# A minibinder for a peptidase C39-like domain

The target is a peptidase C39-like domain-containing protein from Robiginitomaculum sp.: MLKAGAIPNIVAKFCVMLTAITPAFLHSSLANAHEPKLQIRPNAKVYIKPEYRNRIIQNRRYAALPDRAIFLQTDKRWAHKTIGGSNETIKDDGCLVTAVAMALVNLGYPTDPGDLATRLKANRGFNSRGWLVWDGIERATGGHAHAHFFHDKHDNVVRACLSQGYYPLVRFDLPSRKSTHWVMIVRETANGFAIRDPLIKSAQPVLLNTRTKNIHAVRCIGGKPT

The starting binder is an 80-residue helical miniprotein: MSEEEERLERLVIAGIIRFAEQSFSEPTPEFRVELAREIQAAAGPDASPREMIGAVYRRALEVNGRPLPFSEEFERAIRE

A model of the two together, with the target as the first chain:
């Protein structure tokens, strides 16, 4: 209900665009708006120098990270603990907290999903819906670890992060639970990315392509820049 | 509506999307709308696009405890 001479309500326009179908300019704006002028870049000191990058490519080696931590969100030690800002439990909705906990242990920060949930709660690491606030990871770890966002094709981000020693966490839809799900990528293989999944007990990482064909988001967990 | 105001509106929309995606694990379309309504309410129902840009910036600062990096164009609009 727009009046002559009034500026249209931006939220109403925003709602229509999202509910009706994302317009082409919004898709372009999403791509362009996320091109970062980040005040704190992912650790520039861990980028691979060109001469080393060529050696890796020439040897056809796939990036791999240490893969020591194996946590399940269903483990009775923490399954009943709530995710802050909600009444939801680690068992039912703690895939991201569990994946982050594994990444942190692999990066040398001792924790588990229950301990991490407590630390995030104490550090404004959850919103009112119990969703992770990414900057909460730095606060909860005293600066030991950070979540890094890169605006690029998801597979490119995953590969770049692996090559820099960052653990890519990826989100996808899990139709069997009618929910989203997060897993940690630990390496690339000839058959695809290998993951630790907070819902799958396995001695060896399993292939991501057994869980999903589509990555919907990537967030990379890395240590403090040096 | 002027060409400048349309540009600023696009910055608001892009800023909200970036804020949600950068700051939260589940930046769904539904959550983006909810976040936008919260910001609009804080800025007022008649907030100009420039006032909305400021409101997005301030809310992101509150949530993160540090300035969230936005696009060059968005940050320029903050300083103007």
């Amino acid at each position: 209900m727009l009046k002559a001479g009034a500026i249209p309500n931006i939220v109403a326009k925003f709602c229509v665009m999202l509910t009706a179908i994302t317009p082409a300019f919004l898709h372009s704006s999403l791509a362009n708006a996320h091109e970062p002028k980040l005040q704190i870049r992912p650790n520039a000191k861990v980028y691979i120098k060109p001469e080393y990058r060529n050696r890796i490519i020439q040897n056809r080696r796939y990036a791999a990270l240490p893969d020591r931590a194996i946590f399940l969100q269903t483990d009775k030690r923490w399954a009943h603990k709530t995710i802050g800002g909600s009444n939801e439990t680690i068992k039912d909705d703690g895939c991201l907290v569990t994946a982050v906990a594994m990444a942190l242990v692999n990066l040398g920060y001792p924790t588990d999903p229950g301990d991490l949930a407590t630390r995030l709660k104490a550090n404004r690491g959850f919103n009112s819906r119990g969703w992770l606030v990414w900057d909460g990871i730095e606060r909860a770890t005293g600066g030991h670890a950070h979540a890094h966002f890169f605006h690029d094709k998801h597979d490119n981000v995953v590969r770049a992060c692996l090559s820099q020693g960052y653990y890519p966490l990826v989100r996808f839809d899990l139709p069997s639970r009618k929910s989203t799900h997060w897993v940690m990528i630990v390496r690339e293989t000839a058959n695809g990315f290998a993951i630790r999944d907070p819902l799958i007990k396995s001695a060896q990482p399993v292939l991501l392509n057994t869980r999903t064909k589509n990555i919907h988001a990537v967030r990379c967990i890395g240590g403090k820049p040096t | 509506m002027s060409e400048e105001e349309e540009r600023l509106e696009r910055l608001v929309i892009a800023g909200i999307i970036r804020f949600a995606e950068q700051s939260f694990s589940e930046p769904t379309p539904e959550f983006r709308v909810e976040l936008a309504r919260e910001i609009q309410a804080a800025a007022g129902p008649d907030a100009s696009p420039r006032e909305m840009i400021g409101a997005v910036y301030r809310r992101a600062l509150e949530v993160n405890g540090r300035p969230l990096p936005f696009s060059e164009e968005f940050e320029r609009a903050i300083r103007e």

At the outset, binder helices 1 and 2 lie against the target's largely hydrophobic N-terminal stretch, including Ile10, Val11, Phe14 and Leu18. Binder residues 23 to 26, which lead out of helix 1, run along target Trp131 to Trp134 and form backbone hydrogen bonds there. Target Arg129, Asp135 and Arg171 offer charged partners nearby.

All structures and outcomes are computed rather than measured, with each substitution's effect inferred from the predicted quality of the interface. Substitutions are always in the binder, and each candidate is built on and compared with the reference, the best design so far.

## The helices and the connecting loop

The first candidate is Arg32Leu/Pro69Asp. Arg32, in helix 2, rests against target Phe14 and Leu18, while Pro69 sits in a loop with no stable partner. The result is a predicted loss, and the starting design remains the reference. The variant has no reliably placed complex to inspect. Leucine might seem suited to such greasy neighbours, but it lacks arginine's reach and hydrogen-bonding tip, which may matter here.

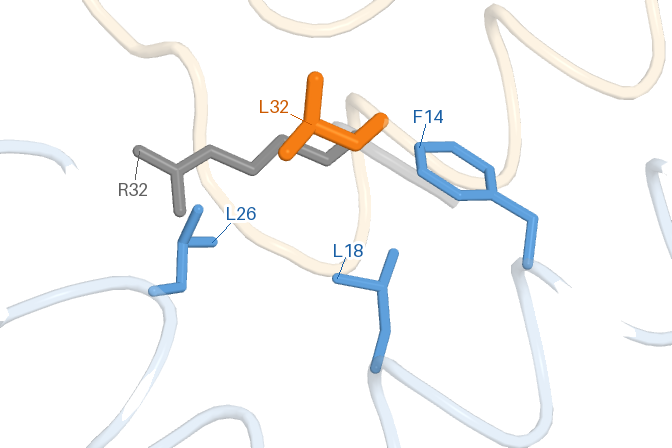
Arg32Leu beside target Phe14, Leu18 and Leu26, with the old side chain gray, the new one orange and target residues blue. Here and below, any dashes link polar atoms that lie close in one sampled model; the text goes by what most predictions agree on, which may be fewer bonds.

Glu62Asp/Glu72Asp shortens two acidic side chains. Glu62, in helix 3, hydrogen-bonds through its backbone to target Arg124, and Glu72, in helix 4, has no regular contact. The predicted effect is strongly negative, with the binder's placement uncertain. Aspartate keeps the same backbone groups, so the contacts do not explain this, although its lower helix propensity could contribute.

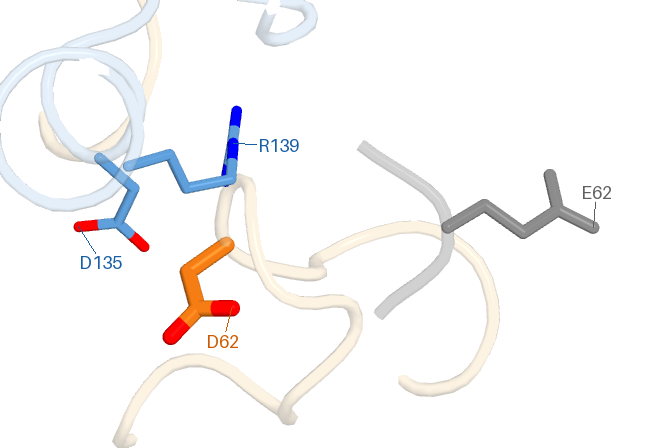
Glu62Asp with target Asp135 and Arg139.

Next comes Glu5Met/Phe24Trp/Val33Asn/Ala36Leu. Glu5 has no lasting contact, while Phe24 lies on target Asn127 and Val133 and bonds through its backbone to target Trp134. In helix 2, Val33 meets target Cys15 and Leu18, and Ala36 meets target Val11 and Phe14. A large predicted loss follows, without a dependable binding geometry. Crowding at position 24 or 36, or a polar amide against hydrophobic surface at 33, could each be responsible.

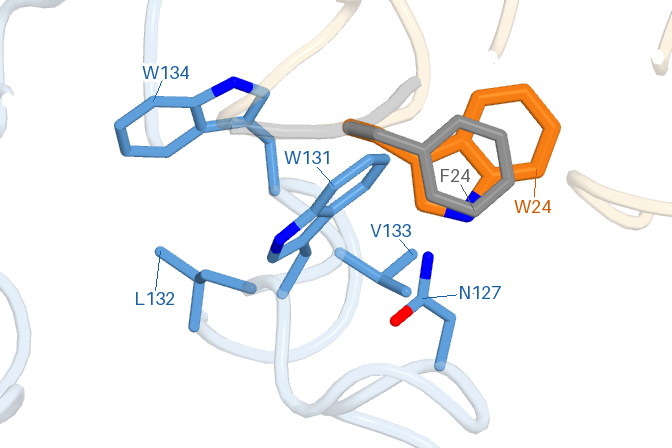
Phe24Trp with target Asn127 and Trp131 to Trp134.

In Glu21Asp/Pro49Asp, both positions touch nonpolar target residues: Glu21 leans on Phe149, with its backbone bonded to Arg219, and Pro49 leans on Ile10. This pair brings a large predicted loss and no well-defined complex. Aspartate offers little hydrocarbon for packing and may bring charge too close to either surface.

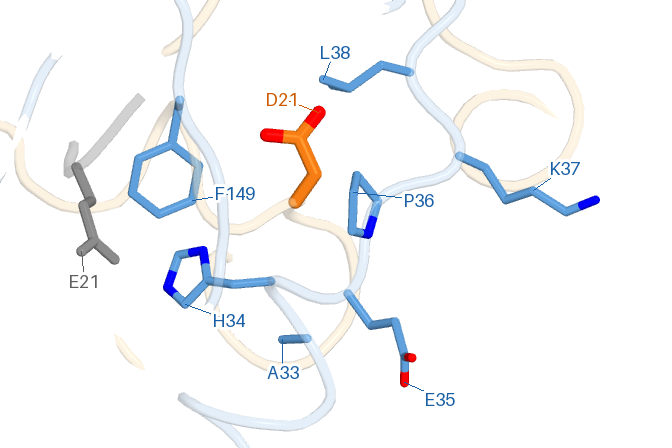
Glu21Asp with target Pro36, Leu38 and Phe149.

Glu26Arg/Glu34Phe replaces two salt-bridging residues. Loop residue Glu26 pairs with target Arg171, hydrogen-bonds to Thr180 and lies against Trp131; Glu34 pairs with target Arg129. The predicted effect is sharply negative, and the docking becomes unreliable. Both acids face arginines, so reversing one charge and deleting the other probably removes useful complementarity.

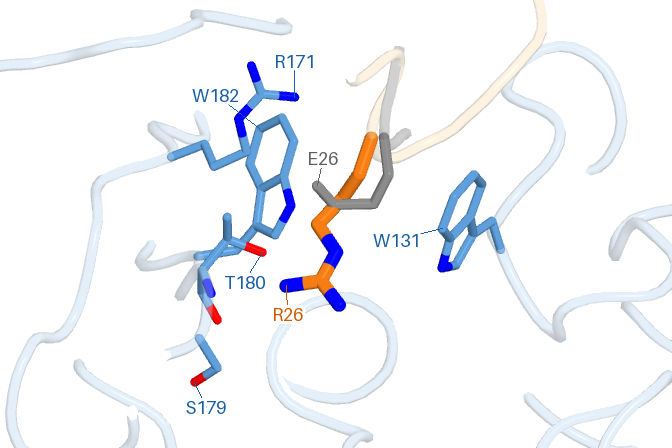
Glu26Arg with target Trp131, Arg171, Thr180 and Trp182.

Phe24Thr/Pro45Ile changes the ring that covers target Asn127 and Val133, along with a loop proline that has no steady partner. The predicted loss is large, and no convincing arrangement emerges. Threonine is probably too small to replace the ring's packing, though losing the proline could also loosen the binder.

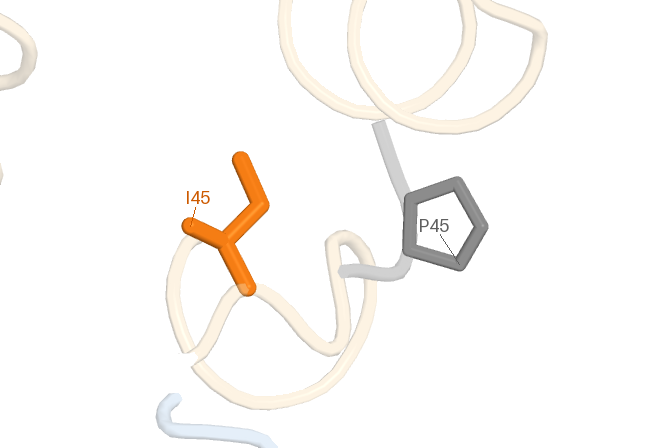
Pro45Ile, with no target residue close enough to be drawn.

## The face toward target Phe149 and His151

Arg18Glu/Pro69Asp reverses the charge of a helix 1 residue that touches target Ala33 and revisits the unengaged Pro69. This gives a predicted gain and becomes the reference. The binder shifts, and Glu18 hydrogen-bonds to target His151, while Asp69 has no stable contact. Binder Ile13 picks up target Met17, and binder Ile17 trades target Leu30 for Ile21.

A carboxylate can accept a hydrogen bond from histidine, so Glu18 is a plausible source of the gain, though it is not tested alone. The result also shows that Asp69 can be tolerated, which casts more suspicion on Arg32Leu in the first candidate.

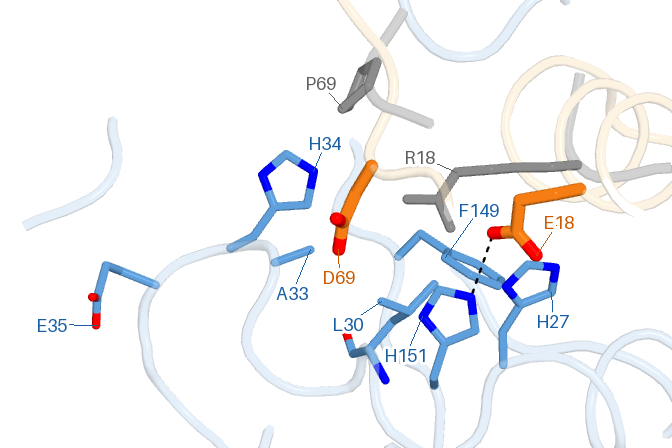
Arg18Glu/Pro69Asp with target Leu30, Ala33, Phe149 and His151.

## The central loop and its flanks

Ser23Leu/Glu26Trp/Arg37Val/Gln40Trp alters both the loop region and helix 2. Ser23 shares a backbone hydrogen bond with target Trp134, and Glu26 contacts target Trp131 and Thr180. Arg37 grazes target Val11 and Cys15, and Gln40 rests on that same valine. The outcome is a large predicted loss, with no trustworthy placement. Bulk at positions 23 and 26 may obstruct the close approach that backbone pairing requires.

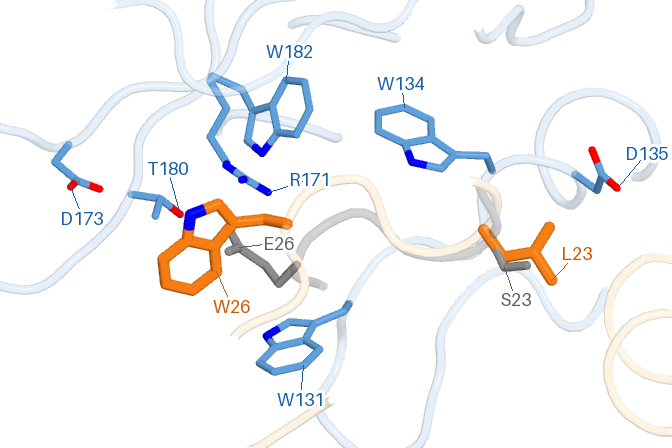
Glu26Trp and Ser23Leu with target Trp131, Trp134, Arg171 and Thr180.

Glu26Pro/Pro29Met/Arg66His/Asp69Ala again replaces the partner of target Trp131 and Thr180. Pro29 touches target Thr19, loop residue Arg66 forms salt bridges with target Asp135 and Glu138, and Asp69 is unengaged. Here the predicted effect is strongly negative, and the complex is poorly defined. Proline cannot reproduce glutamate's side-chain hydrogen bond, and a shorter, mostly neutral histidine is unlikely to sustain arginine's ion pairs.

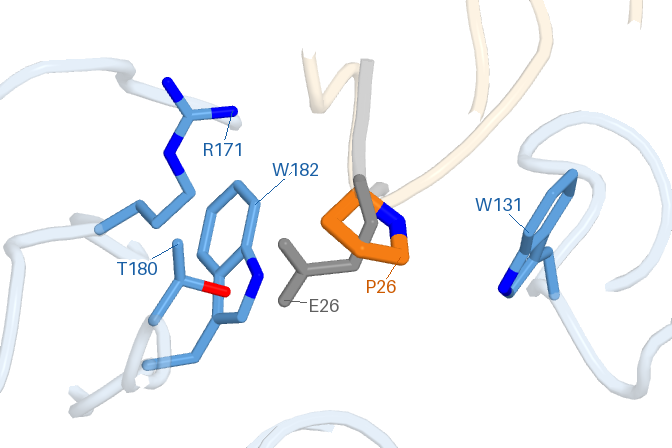
Glu26Pro with target Trp131, Arg171, Thr180 and Trp182.

With Ile17Leu/Glu18Arg/Val63Ala/Ser71Ala, position 18 returns to its original residue. In the reference, Ile17 nestles against target Leu18, Ile21 and Leu26, and Glu18 bonds to target His151. Val63 only brushes target Arg124, Val133 and Arg139, and Ser71 has no consistent contact. A large predicted loss results, and the binder's position is unresolved. This fits a preference for glutamate at 18, but the accompanying substitutions prevent a firm attribution.

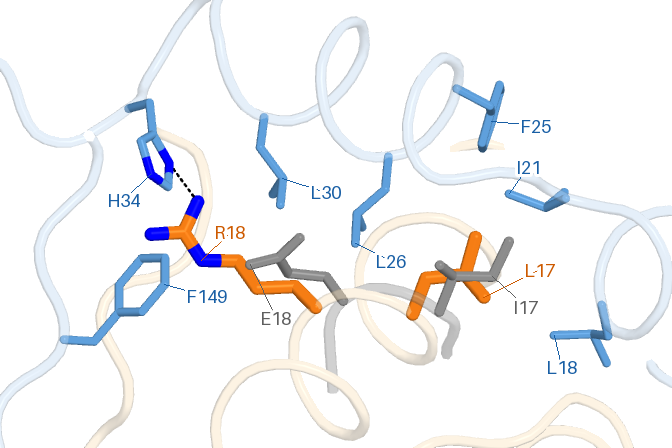
Glu18Arg and Ile17Leu with target Leu18, Ile21, Leu26 and Phe149.

Glu21Arg/Arg66Leu acts on either side of the central loop. Glu21 lies against target Pro23 and Phe149, with its backbone bonded to Arg219, while Arg66 bridges to target Asp135 and Glu138. The predicted effect is heavily negative, leaving no reliable model of the contact. Leucine cannot form those salt bridges, and an arginine at 21 may be unwelcome near target Arg219.

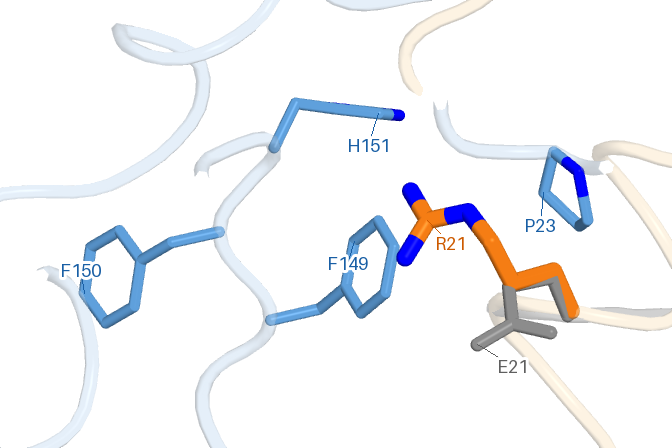
Glu21Arg with target Pro23, Phe149 and His151.

Ala14Glu/Phe24Tyr adds an acid at a helix 1 position with no stable contact, and a hydroxyl to the ring on target Asn127 and Val133. The predicted effect is positive, and both substitutions pass into the reference. Tyr24 keeps phenylalanine's contacts, and Glu14 finds no partner. Elsewhere, binder Thr28 settles on target Trp131 and binder Asp69 hydrogen-bonds to target His151.

The benefit may therefore be indirect. Alongside the tryptophan and threonine candidates, this suggests that position 24 suits a single aromatic ring.

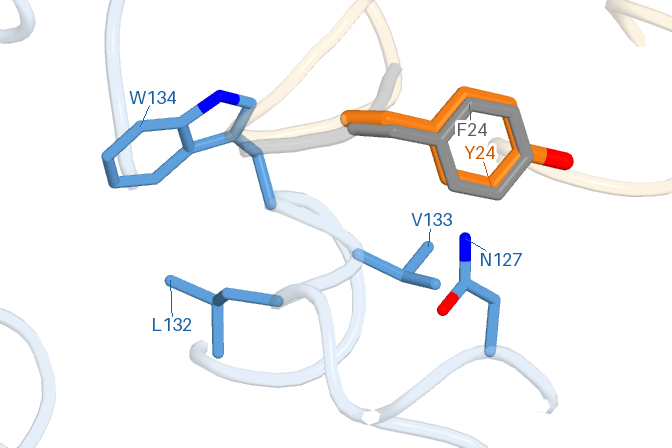
Phe24Tyr with target Asn127, Leu132, Val133 and Trp134.

## The helical face and the target's N-terminal stretch

Ile13Pro/Arg32Gly/Glu34Met/Asp69Asn changes four contacting residues. Ile13 sits on target Phe14 and Leu18, and Arg32 both touches that leucine and bonds to its backbone. Glu34 pairs with target Arg129, while Asp69 now engages target Arg41 and His151. The candidate shows a large predicted loss.

Pro13 still reaches target Phe14 and also meets Met17, but Gly32, Met34 and Asn69 make only glancing contacts. Their predecessors' salt bridges and hydrogen bonds are gone. Proline and glycine also tend to destabilize helices, so both fold and interface may suffer.

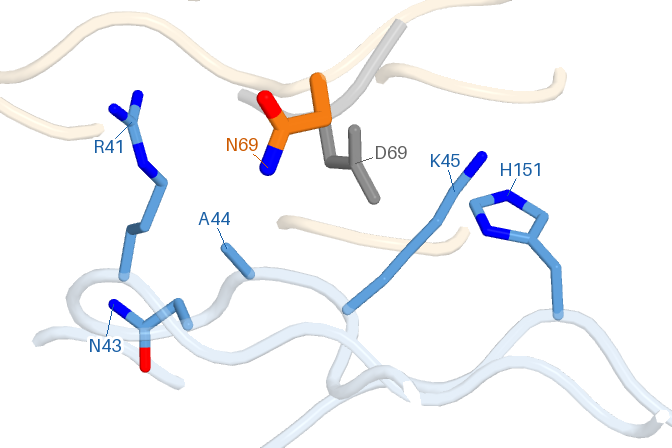
Asp69Asn with target Arg41, Ala44, Lys45 and His151.

Glu9Met/Glu18Tyr/Glu26Ala/Glu34Gly removes four carboxylates. Glu9 pairs with target Lys13 and touches target Phe14, while Glu18, Glu26 and Glu34 hold target His151, Thr180 and Arg129, respectively. The predicted effect is strongly negative, and no clear docking survives. Losing polar anchors across the interface is a likely cause, though their individual worth cannot be separated.

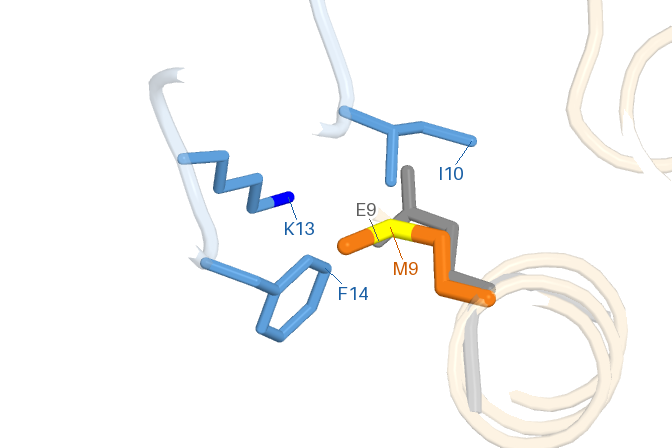
Glu9Met with target Ile10, Lys13 and Phe14.

Val33Ile/Asn64Lys lengthens two marginal residues. Val33 now just skims target Cys15, Leu18 and Thr19, and Asn64 skims target Asp135. The outcome is a predicted loss. Even so, Ile33 packs against target Cys15 and Leu18, and Lys64 forms a salt bridge with target Asp135. Binder Thr28 loses target Trp131, but other contacts appear, so the contacts do not readily explain the result. An added salt bridge does not guarantee a better prediction.

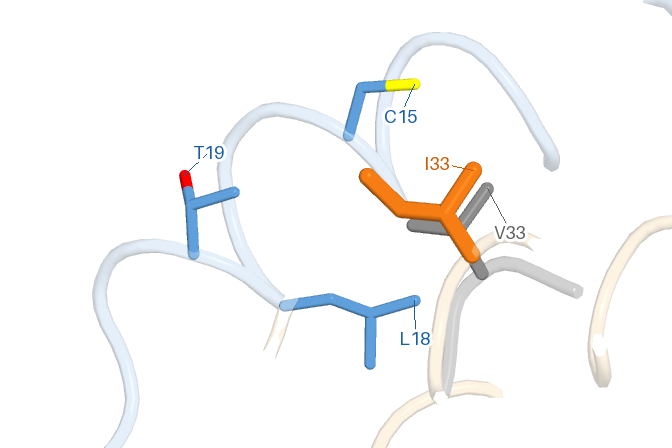
Val33Ile with target Cys15, Leu18 and Thr19.

In Glu9Asp/Gln22Glu/Arg32Leu/Ala47Gly, Glu9 starts out on target Lys13 and Phe14, and Arg32 on target Leu18. Gln22 covers target Phe149 and bonds through its backbone to Arg219, while Ala47 has no regular contact. The predicted loss is large.

The binder shifts, and although Asp9 keeps its salt bridge, Glu22 no longer packs on target Phe149. Leu32 reaches target Phe14 but lacks arginine's hydrogen bond, and binder Glu18 loses target His151. Weaker anchoring at both patches may account for the loss.

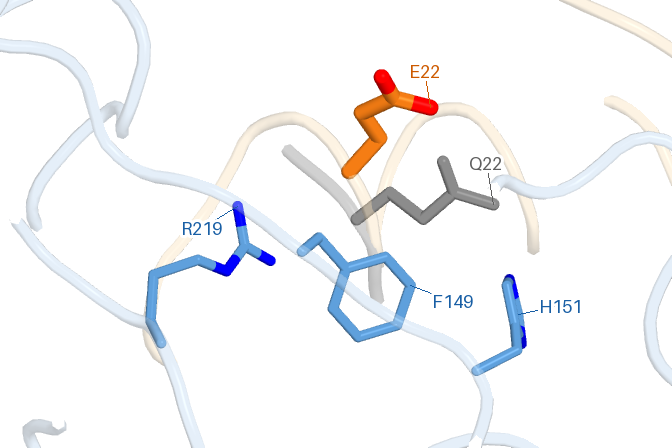
Gln22Glu with target Phe149, His151 and Arg219.

Ile13Lys/Ile17Leu/Thr28Asp/Glu72Asp introduces a charge on the hydrophobic face of helix 1. Ile13 lies on target Phe14 and Leu18, Ile17 on target Leu26, and Thr28 on target Trp131; Glu72 has no steady partner. A predicted gain makes this the new reference.

The complex rearranges. Binder Lys13 lies along target Phe25, Leu26 and Ser29 and hydrogen-bonds to the Phe25 backbone, while Leu17 meets target Leu30 and Pro36. Asp28 hardly touches target Trp131, and Asp72 stays free. Binder Glu9 leaves target Lys13 and Phe14 for Phe25, and binder Val12 and Ile16 gain target Leu26.

Lysine may suit this surface because its hydrocarbon stem can pack while its amine bonds to a carbonyl. Ile17Leu and Glu72Asp both appeared in earlier predicted losses, so a substitution cannot be judged from one combination.

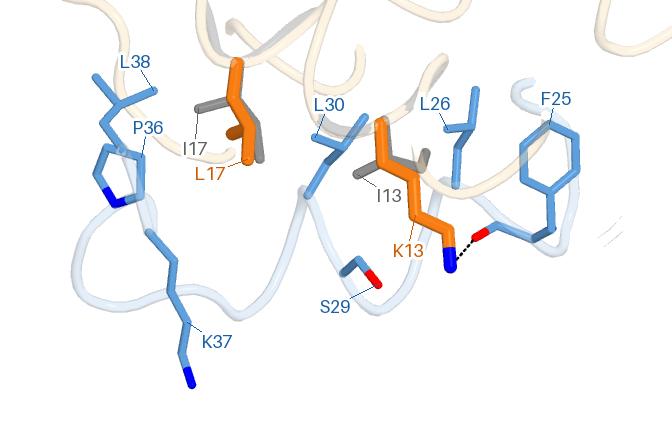
Ile13Lys and Ile17Leu with target Phe25, Leu26, Ser29, Leu30 and Pro36.

## The assembled interface

This last reference is the best design overall, with a confidently modelled interface and a large predicted gain over the start. It carries Ile13Lys/Ala14Glu/Ile17Leu/Arg18Glu/Phe24Tyr/Thr28Asp/Pro69Asp/Glu72Asp: MSEEEERLERLVKEGILEFAEQSYSEPDPEFRVELAREIQAAAGPDASPREMIGAVYRRALEVNGRPLDFSDEFERAIRE

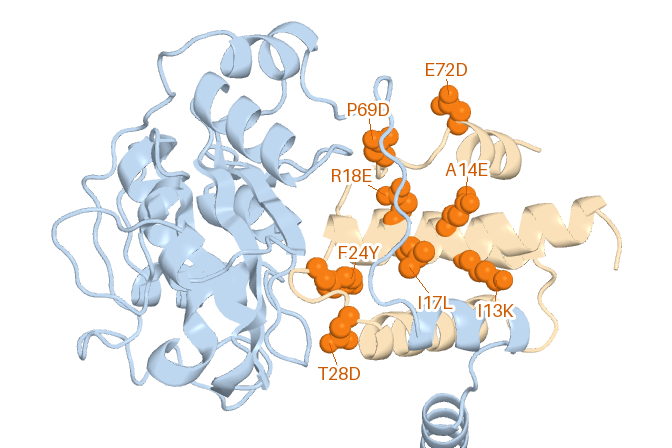
The final complex, with the target pale blue, the binder pale orange and side chains that differ from the start as orange spheres.

The predictions favor a binder whose residues 23 to 25 hydrogen-bond along the backbone of target Leu132 and Trp134, with a single aromatic ring at 24, tyrosine in the best design. Glu21 and Gln22 cover target Phe149 beside this segment. Along helix 1, the target's Phe25, Leu26 and Leu30 take hydrocarbon from Val12, Ile16, Leu17 and the stem of Lys13, while binder Arg32 bonds to the backbone of target Leu30 and Ala33.

Around this core, the favored pattern places binder acids at 18 and 69 for target Arg41 and His151, at 26 for target Thr180, and at 34 for target Arg129. Binder Arg66 answers target Asp135 and Glu138.

The predictions disfavor candidates that remove or reverse these charges, crowd the central loop, replace Arg32, or put proline or glycine within the contacting helices. Because every substitution is tested in company, these preferences are better supported as a pattern than at any single position.